Designing a minibinder against a Clostridium glycerophosphoryl diester phosphodiesterase

The chosen site on this Clostridium glycerophosphoryl diester phosphodiesterase mixes aromatic side chains with charged groups and loop backbone. A binder has to cover the nonpolar surfaces without crowding them or stranding polar groups away from water.

Target sequence: MKNFPLNIAHRGASSLAPENTLESFKKAIELRCDGIELDIHMTRDNQLIVIHDEFLDRTTNGTGSVRNLTLNEIKKLDAGSHFSNKFKYSKIPTFKEALDLIVPSNILLDVEIKQWAPEIEKNVITMIQNYNYEKKTIITSFNPMSVLKCKEISKDIKTGLLVFFLQTNPLDMKKKLKIDYLCMDVNYIKLLSQNNIDTLKKNNLKILTFTVDRKDDMSYMIKHKVNGIITNKPQLLNSFKYNPFNFIKFK

Starting binder, 63 residues: MKVTEKIVRELIKEFRKKRKITKENMKEVLEEYKKILRERGVEVDDLAIGLFALLASNYIEDF

Computed backbone of the complex, before any changes:
């Protein structure tokens, strides 16, 4: 259990409730996940909201860019019916609403900055500081300037760089960006040898992998001792902790 | 010269006119993006690659 990867719920328990909603986060807490990952954008009036896409169309009954709407307009939208009718009154959360729910559980928070916008890093970190949650938070982005800026704003917040493949030596990236985590797509981490993984970890660069939803991929990541697994199916990953036969080869 | 958000958004818009950007074709699309940046004299550094990944990830459900 101590060497088992962190079970991080991707946008909450997103296979059981609508992604990036309070319902999804509540389900992840009920499942005793080690962490919750969520995605941040700002509205037209610079309010921090929890949503993956810059557009409203996939996960809400709204259309168009998040940046074109105020928080008041955003809060009128249905963010649950795309998942099922059971959730037809679910709303896009504010980041504050997500923190109000998550902070009391004392679990790890993985905050992905999805937007290229002025002040978004400062606004995210200021809110985390208001909850005294810096030491329980990892801020991640595909944008290397965002992760570097976050580290400059707060020395207590851990940061991670999201990559879907490697073009440079990740230890050089760690040196340049002062990151604590390398967050790799599930298909590209399989290109690393065990020695590569061990070397990164020995140099204090921890490894998260996303999005790991298949049992055989979970088994692979557990065997190779990645530090955390970001999954839409945290309940499936939990089954590995309580059933040792799940390490045996599966289809 | 350094990449800008405007350049990256314009190129993603053009690529999406040709086909859907997916996890499976991201490497190929990235190589096309890098080629166009070089043709325009735009530096292809870690920032250019990361900003492409950031903005394109908004169109890839799993990212």
């Amino acid at each position: 259990m101590k060497n088992f990867p962190l079970n991080i719920a991707h946008r909450g328990a997103s296979s059981l409730a609508p992604e990036n909603t309070l319902e999804s986060f509540k389900k992840a807490i009920e499942l005793r996940c080690d962490g919750i990952e969520l995605d941040i954008h700002m509205t037209r009036d610079n309010q921090l909201i929890v949503i993956h896409d810059e557009f409203l169309d996939r996960t809400t009954n709204g259309t168009g860019s998040v940046r074109n709407l105020t928080l008041n307009e955003i809060k009128k939208l249905d963010a649950g019916s795309h998942f099922s009718n059971k959730f037809k009154y679910s709303k896009i959360p504010t980041f504050k609403e997500a923190l109000d729910l998550i902070v009391p559980s004392n679990i790890l928070l993985d905050v992905e900055i999805k937007q290229w916008a002025p002040e978004i890093e400062k606004n995210v970190i200021t809110m985390i500081q208001n909850y005294n949650y810096e030491k329980k938070t990892i801020i991640t982005s595909f944008n290397p300037m965002s992760v570097l800026k976050c580290k400059e704003i707060s020395k207590d917040i851990k940061t991670g760089l999201l990559v879907f493949f490697l073009q440079t030596n990740p230890l050089d990236m760690k040196k340049k960006l002062k990151i604590d985590y390398l967050c790799m797509d599930v298909n590209y981490i399989k290109l690393l040898s065990q020695n590569n993984i061990d070397t990164l970890k020995k140099n204090n660069l921890k490894i998260l992998t996303f999005t790991v939803d298949r049992k055989d991929d979970m088994s692979y990541m557990i065997k190779h001792k990645v530090n955390g697994i970001i999954t839409n199916k945290p309940q499936l990953l939990n089954s590995f902790k309580y059933n040792p036969f799940n390490f045996i080869k599966f289809k | 010269m350094k990449v800008t958000e405007k350049i990256v958004r314009e190129l993603i818009k053009e690529f999406r006119k040709k086909r859907k950007i997916t996890k499976e074709n991201m490497k190929e699309v990235l190589e096309e993006y890098k080629k166009i940046l070089r043709e325009r004299g735009v530096e292809v550094d870690d920032l250019a690659i990361g900003l492409f990944a950031l903005l394109a990830s908004n169109y890839i459900e799993d990212f």

All structures and outcomes described here were computed, and none was measured. The binder's third helix lay against target W116 and F142, its second helix met F164 and F165, and its tail reached F210. Each mutant was built from and compared with the best design so far, called the working design. Substitutions always refer to the binder.

1. E5W/G50W/Y59V ranked far lower than the starting design. No reliable bound arrangement emerged. Binder E5 had rested on target W116, and Y59 had engaged target E54 and F55. G50 lay beside target F142 and P144, where tryptophan may not have fitted, although the three substitutions could not be separated.

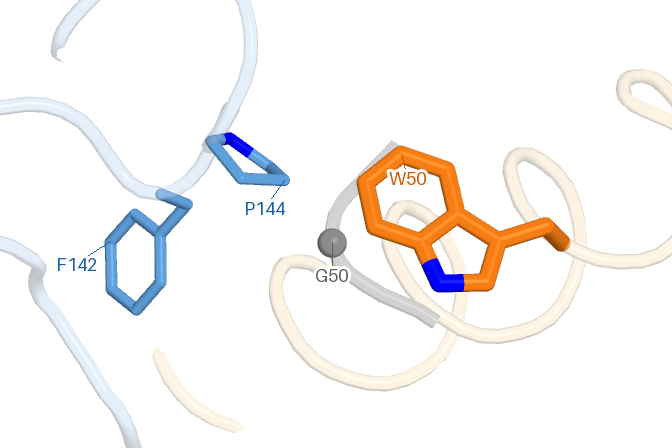
G50W near target F142 and P144, with the mutant laid onto the earlier design's pose, the old side chain gray, the new one orange and target residues blue. Dashes in these pictures mark polar contacts in a single prediction; the text goes by what most predictions agree on, which may be fewer bonds.

2. E5R/M26P/F63W underperformed badly in silico. R5 and P26 kept their predecessors' contacts, and W63 still lay against target F142, F164 and F210. However, binder residues 58 and 63 both lost hydrogen bonds with target K114. The larger ring may have shifted the tail, and proline may have strained the second helix.

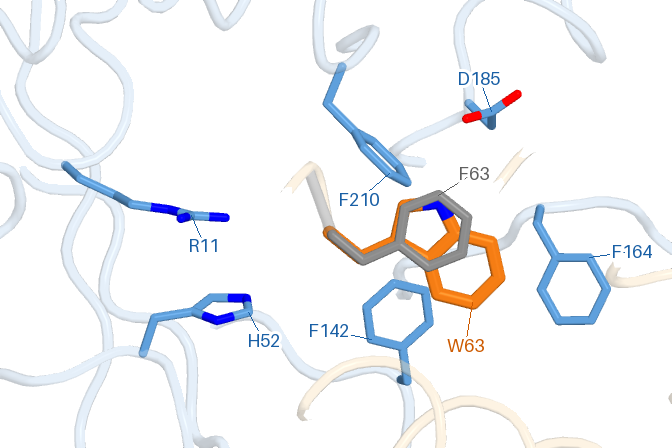
F63W with target H52, F142, F164 and F210.

3. L47M/I49T/I60Y was predicted to bind more weakly. M47 added target W116 to its contact with M145, while positions 49 and 60 stayed peripheral. Binder F63 lost its packing on target F210 and its backbone hydrogen bond to H52, suggesting that a disturbed tail outweighed the gain.

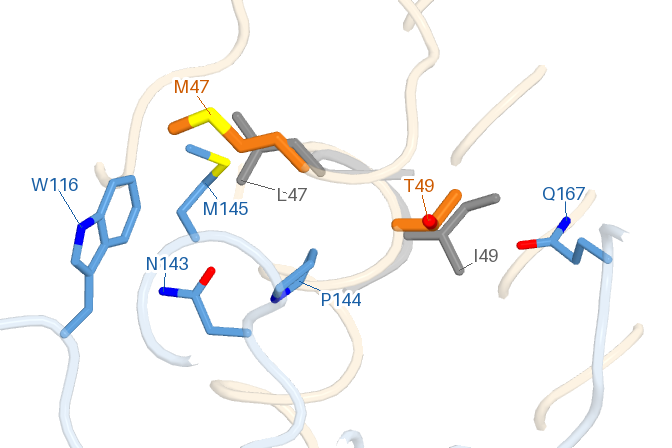
L47M and I49T with target W116, M145 and Q167.

4. E5L/E31M/L54K was predicted to be strongly deleterious. The complex could not be modelled with confidence. Binder L54 had nestled among target K114, W116, F142 and N143. Burying a lysine beside another positive charge was a plausible cause, though E5L and the peripheral E31M may have contributed.

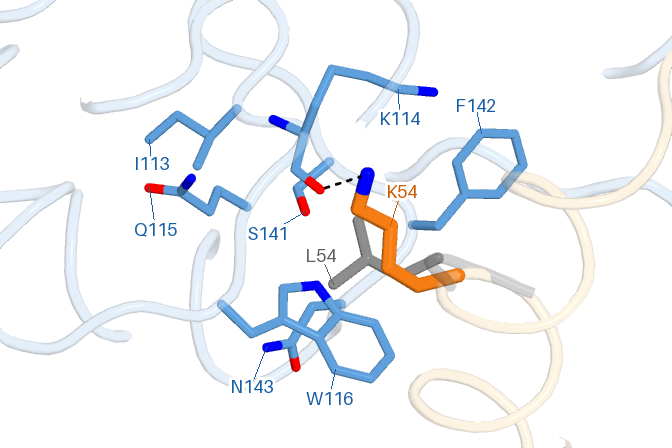
L54K with target K114, W116, F142 and N143.

5. M26F/K27A/F63I also ranked far lower. F26 and A27 both gained contact with target F165. I63 still touched target F142, F164 and F210, but its backbone no longer hydrogen-bonded to H52 or K114. The terminal side chain's shape may therefore have helped to position the main chain.

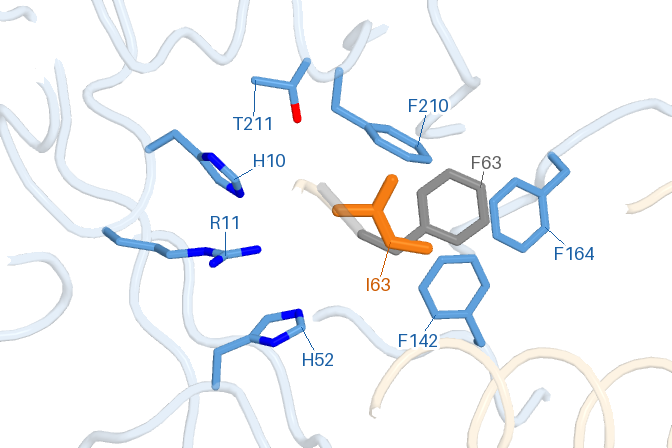
F63I with target H52, F142, F164 and F210.

6. L51A/L54H/E61P outperformed the starting design in silico and became the working design. H54 kept the leucine's packing and added a hydrogen bond to target S141, as suits a polar ring in a partly polar pocket. A51 stayed on target W116 but left N143. P61 gave up a salt bridge with target R58 but escaped the like charge of E19, and kept its backbone bond to R11. Binder D46 traded target K176 for L166 and Q167. No single substitution could be credited.

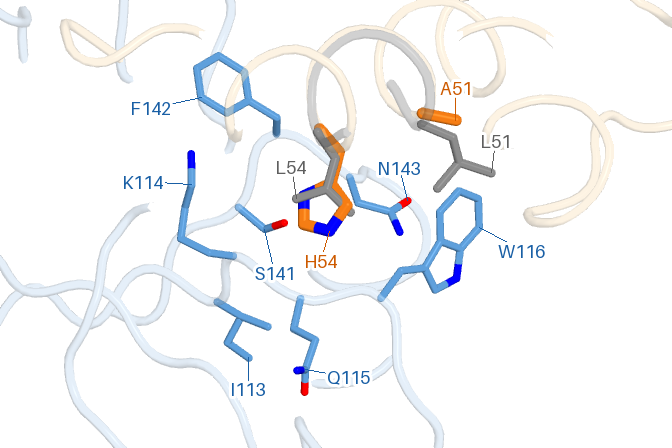
L54H and L51A with target K114, W116, S141, F142 and N143.

7. D45N/A51P/L55M was predicted to be neutral and was not kept. N45 remained at the margin, and P51 added target P144 to its contact with W116. M55 drew away from W116, while binder I49 lost target F165. Small gains and losses may have cancelled.

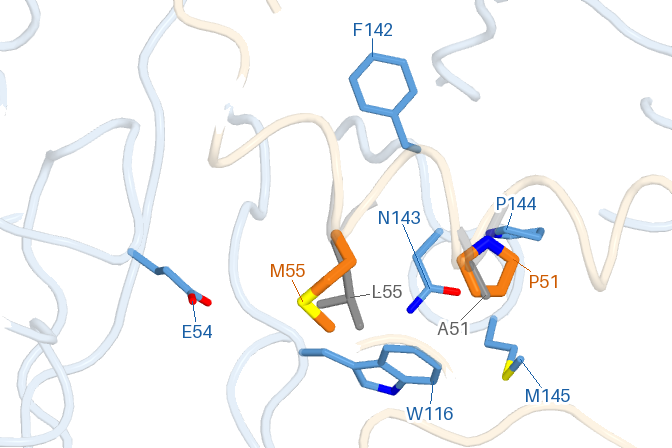
A51P and L55M with target W116 and P144.

8. V3F/R9K/H54Y was predicted to bind much more weakly. F3 found no stable partner, and K9 lay on target W116 instead of pairing with E54, which binder R16 took over. Y54 hydrogen-bonded to the target W116 backbone but lost S141 and K114. The longer ring apparently could not sit as histidine had.

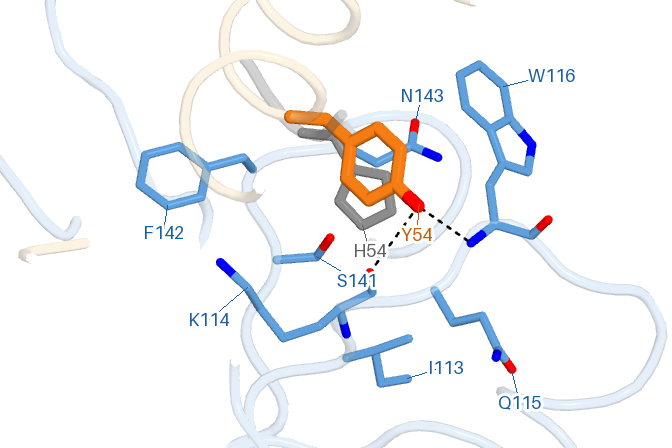
H54Y with target K114, Q115, W116 and S141.

9. D45L/A51W/A53W fell far below the working design in rank. L45 made no lasting contact, W51 remained on target W116, and W53 extended from F142 and F164 to F165. Binder D46, however, lost its hold on target L166 and Q167. Replacing two methyl groups with indoles may have displaced the start of the third helix.

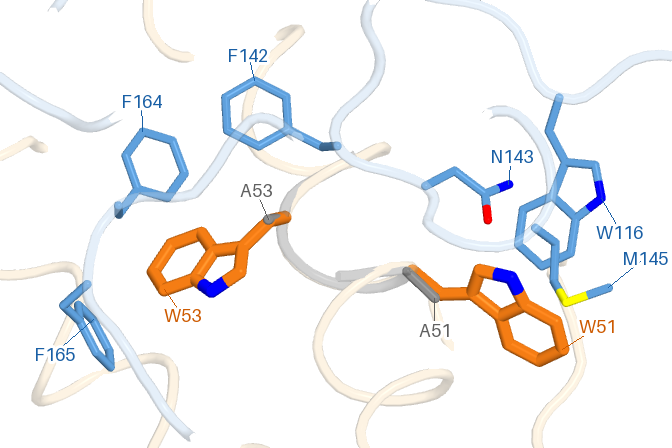
A53W and A51W with target W116, F142, F164 and F165.

10. R9K/L30A/A53L underperformed in silico. K9 failed to keep the salt bridge with target E54, and A30 retained F165 but lost F164. L53 reached no new partners, and binder D46 again left target L166 and Q167. Lysine seemed a poor replacement for arginine's longer reach, though it was never tested alone.

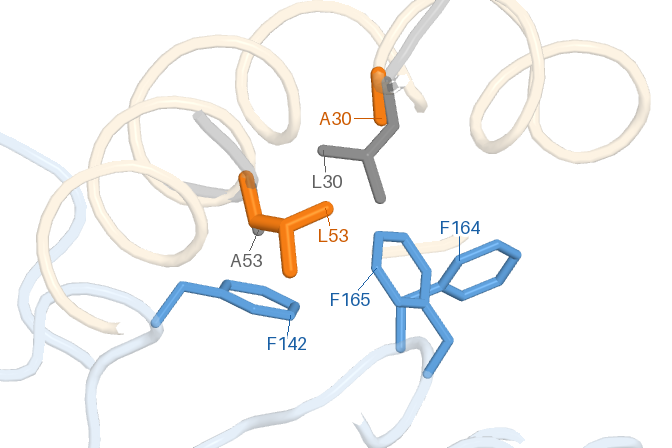
A53L and L30A with target F142, F164 and F165.

11. For M26S/L55A/I60L, the predicted effect was strongly deleterious. S26 abandoned target F164, A55 offered W116 only a methyl group, and L60 stayed marginal. Binder F63 also lost target F142, and R9 lost its salt bridge. Thinner nonpolar cover over the target's rings was a likely cost.

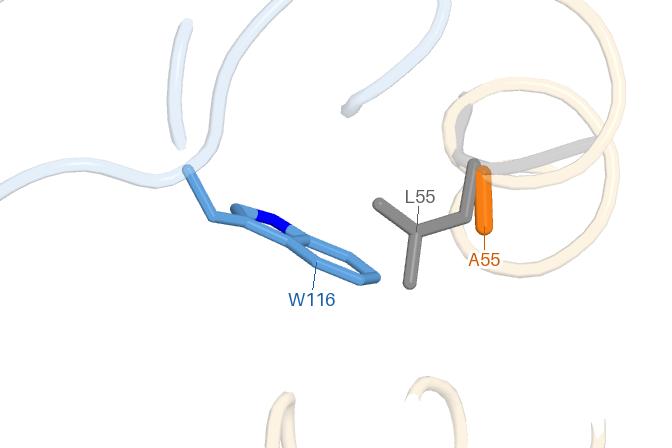
L55A with target W116.

12. E5P/R9Y/Y59A ranked much lower. P5 still met target W116, but Y9 could not form a salt bridge with E54, and A59 no longer reached F55. Binder R16 paired with target E54 instead, while N58 lost its bond to that residue's backbone. The replacement ion pair apparently did not compensate.

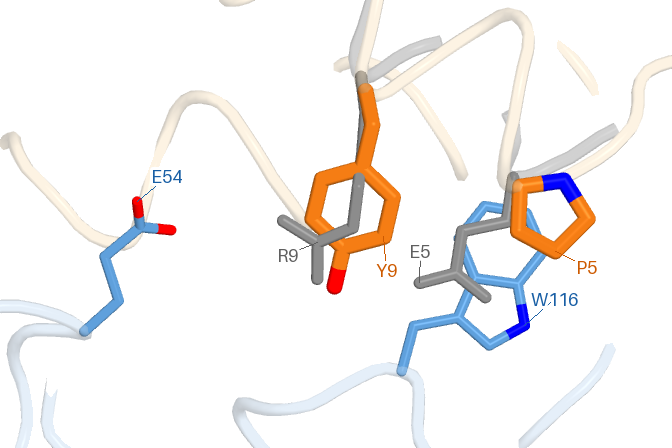
R9Y and E5P with target E54 and W116.

13. A51I/N58E/Y59F was predicted to bind far more weakly. Binder N58 had hydrogen-bonded to target H41 and the backbone of E54 and K114. E58 lost these bonds and put a negative charge beside target E54, probably causing repulsion. I51 stayed on target W116, but F59 left F55, and the binder's bonds to S141 and T211 and salt bridge with E54 disappeared.

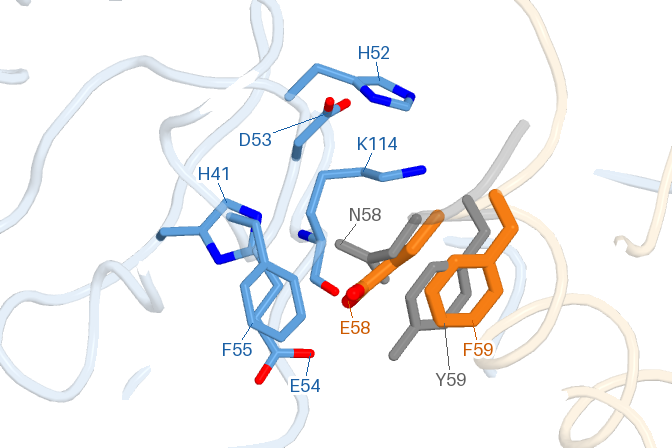
N58E and Y59F with target H41, E54, F55 and K114.

14. G50N/H54Y/N58A underperformed by a wide margin in silico. N50 and Y54 both gained hydrogen bonds to target backbone, but Y54 again missed S141. A58 lacked a polar side chain to bond with the target E54 backbone, and binder F63 lost F142. The placement of hydrogen bonds seemed to matter more than their abundance.

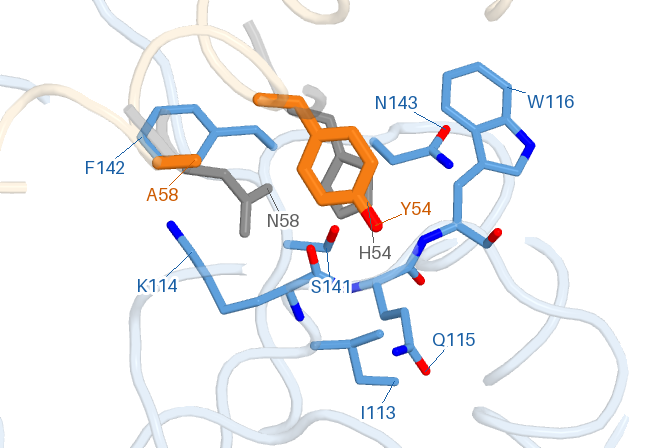
H54Y and N58A with target K114, Q115, W116 and S141.

15. M26L/A53V/N58S was predicted to bind more tightly and became the working design. L26 stayed on target F164, while V53 kept F142 and released F164. S58 retained only the hydrogen bond to the target E54 backbone, which both glutamate and alanine had lost. A small, neutral donor apparently sufficed there, but the contacts did not explain the improvement.

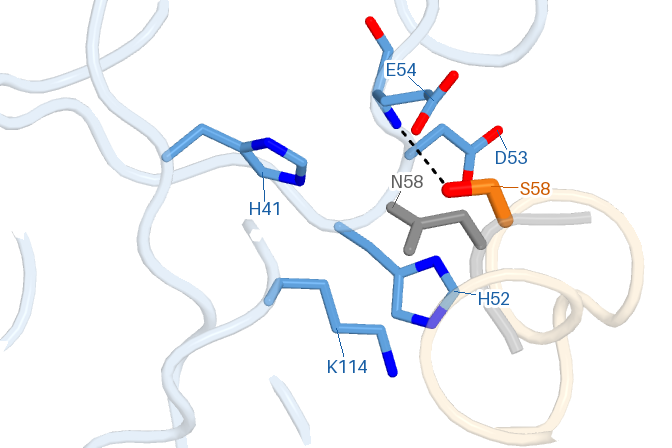
N58S with target H41, E54 and K114.

16. E5G/L26I/F63Y ranked far below the new working design. G5 nearly lost target W116, whereas I26 kept F164 and Y63 kept its aromatic partners while gaining a backbone bond to H52. Elsewhere, binder R9, L30 and K34 lost target E54, F164 and Q167, respectively. Glycine and β-branched isoleucine may have unsettled the first two helices.

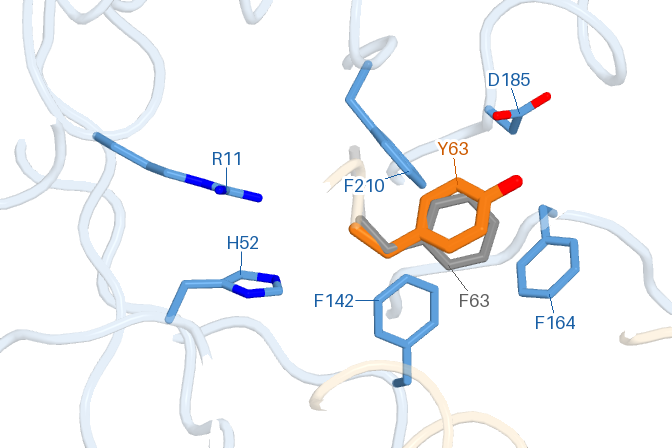
F63Y with target H52, F142, F164 and F210.

17. E5A/L55Y/Y59A was predicted to be deleterious. A5 and Y55 both touched target W116, but binder H54 slipped off it, perhaps displaced by the tyrosine. A59 lost target F55, and binder R16 again replaced R9 as the partner of target E54.

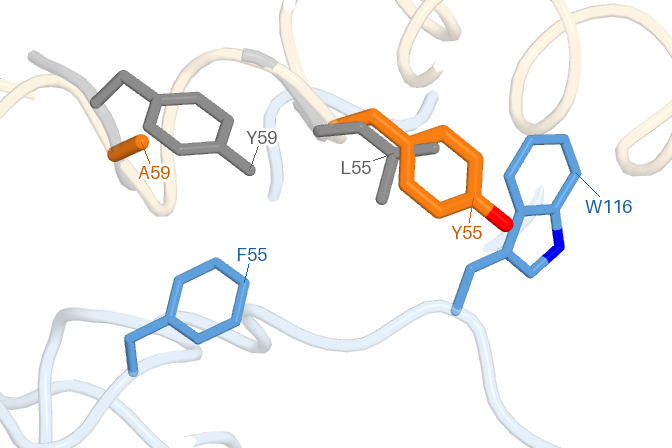
L55Y and Y59A with target F55 and W116.

The best design was mutant 15, which carried M26L/L51A/A53V/L54H/N58S/E61P. It ranked far higher than the starting design, and its interface was modelled with confidence.

Final binder: MKVTEKIVRELIKEFRKKRKITKENLKEVLEEYKKILRERGVEVDDLAIGAFVHLASSYIPDF

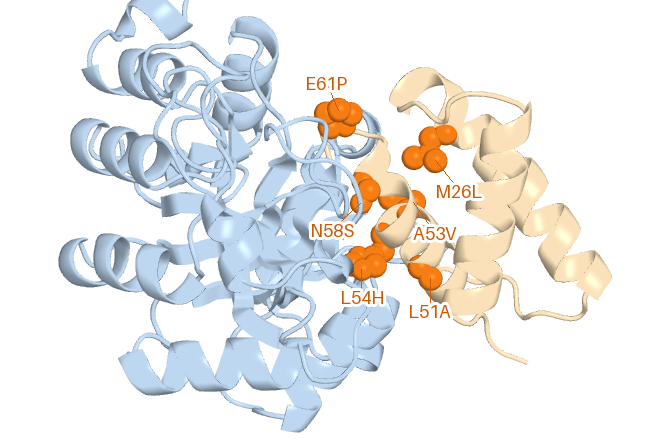
The final complex, with the target pale blue, the binder pale orange and side chains that differ from the start shown as orange spheres.

Because substitutions always came in groups, preferences at single positions remain inferences. At the core, the predictions favor histidine at binder position 54, packed between target W116 and F142 and hydrogen-bonded to S141. Compact side chains suit its neighbors: alanine or proline at 51 and valine at 53. Leucines at 26 and 30 cover target F164 and F165, while L55 and E5 lie against W116.

Around target E54, the predictions favor R9 for the salt bridge, a small neutral donor such as serine at 58, and Y59 against the adjacent target F55. They also favor D46 bonding to the target loop at Q167, and a tail in which P61 meets target R58, backbone groups bond to R11, T211 and K114, and F63 sits among F142, F164 and F210. They argue against tryptophan at 50, 51 or 53, lysine or tyrosine at 54, a negative charge at 58, and replacing F63 with tryptophan, isoleucine or tyrosine.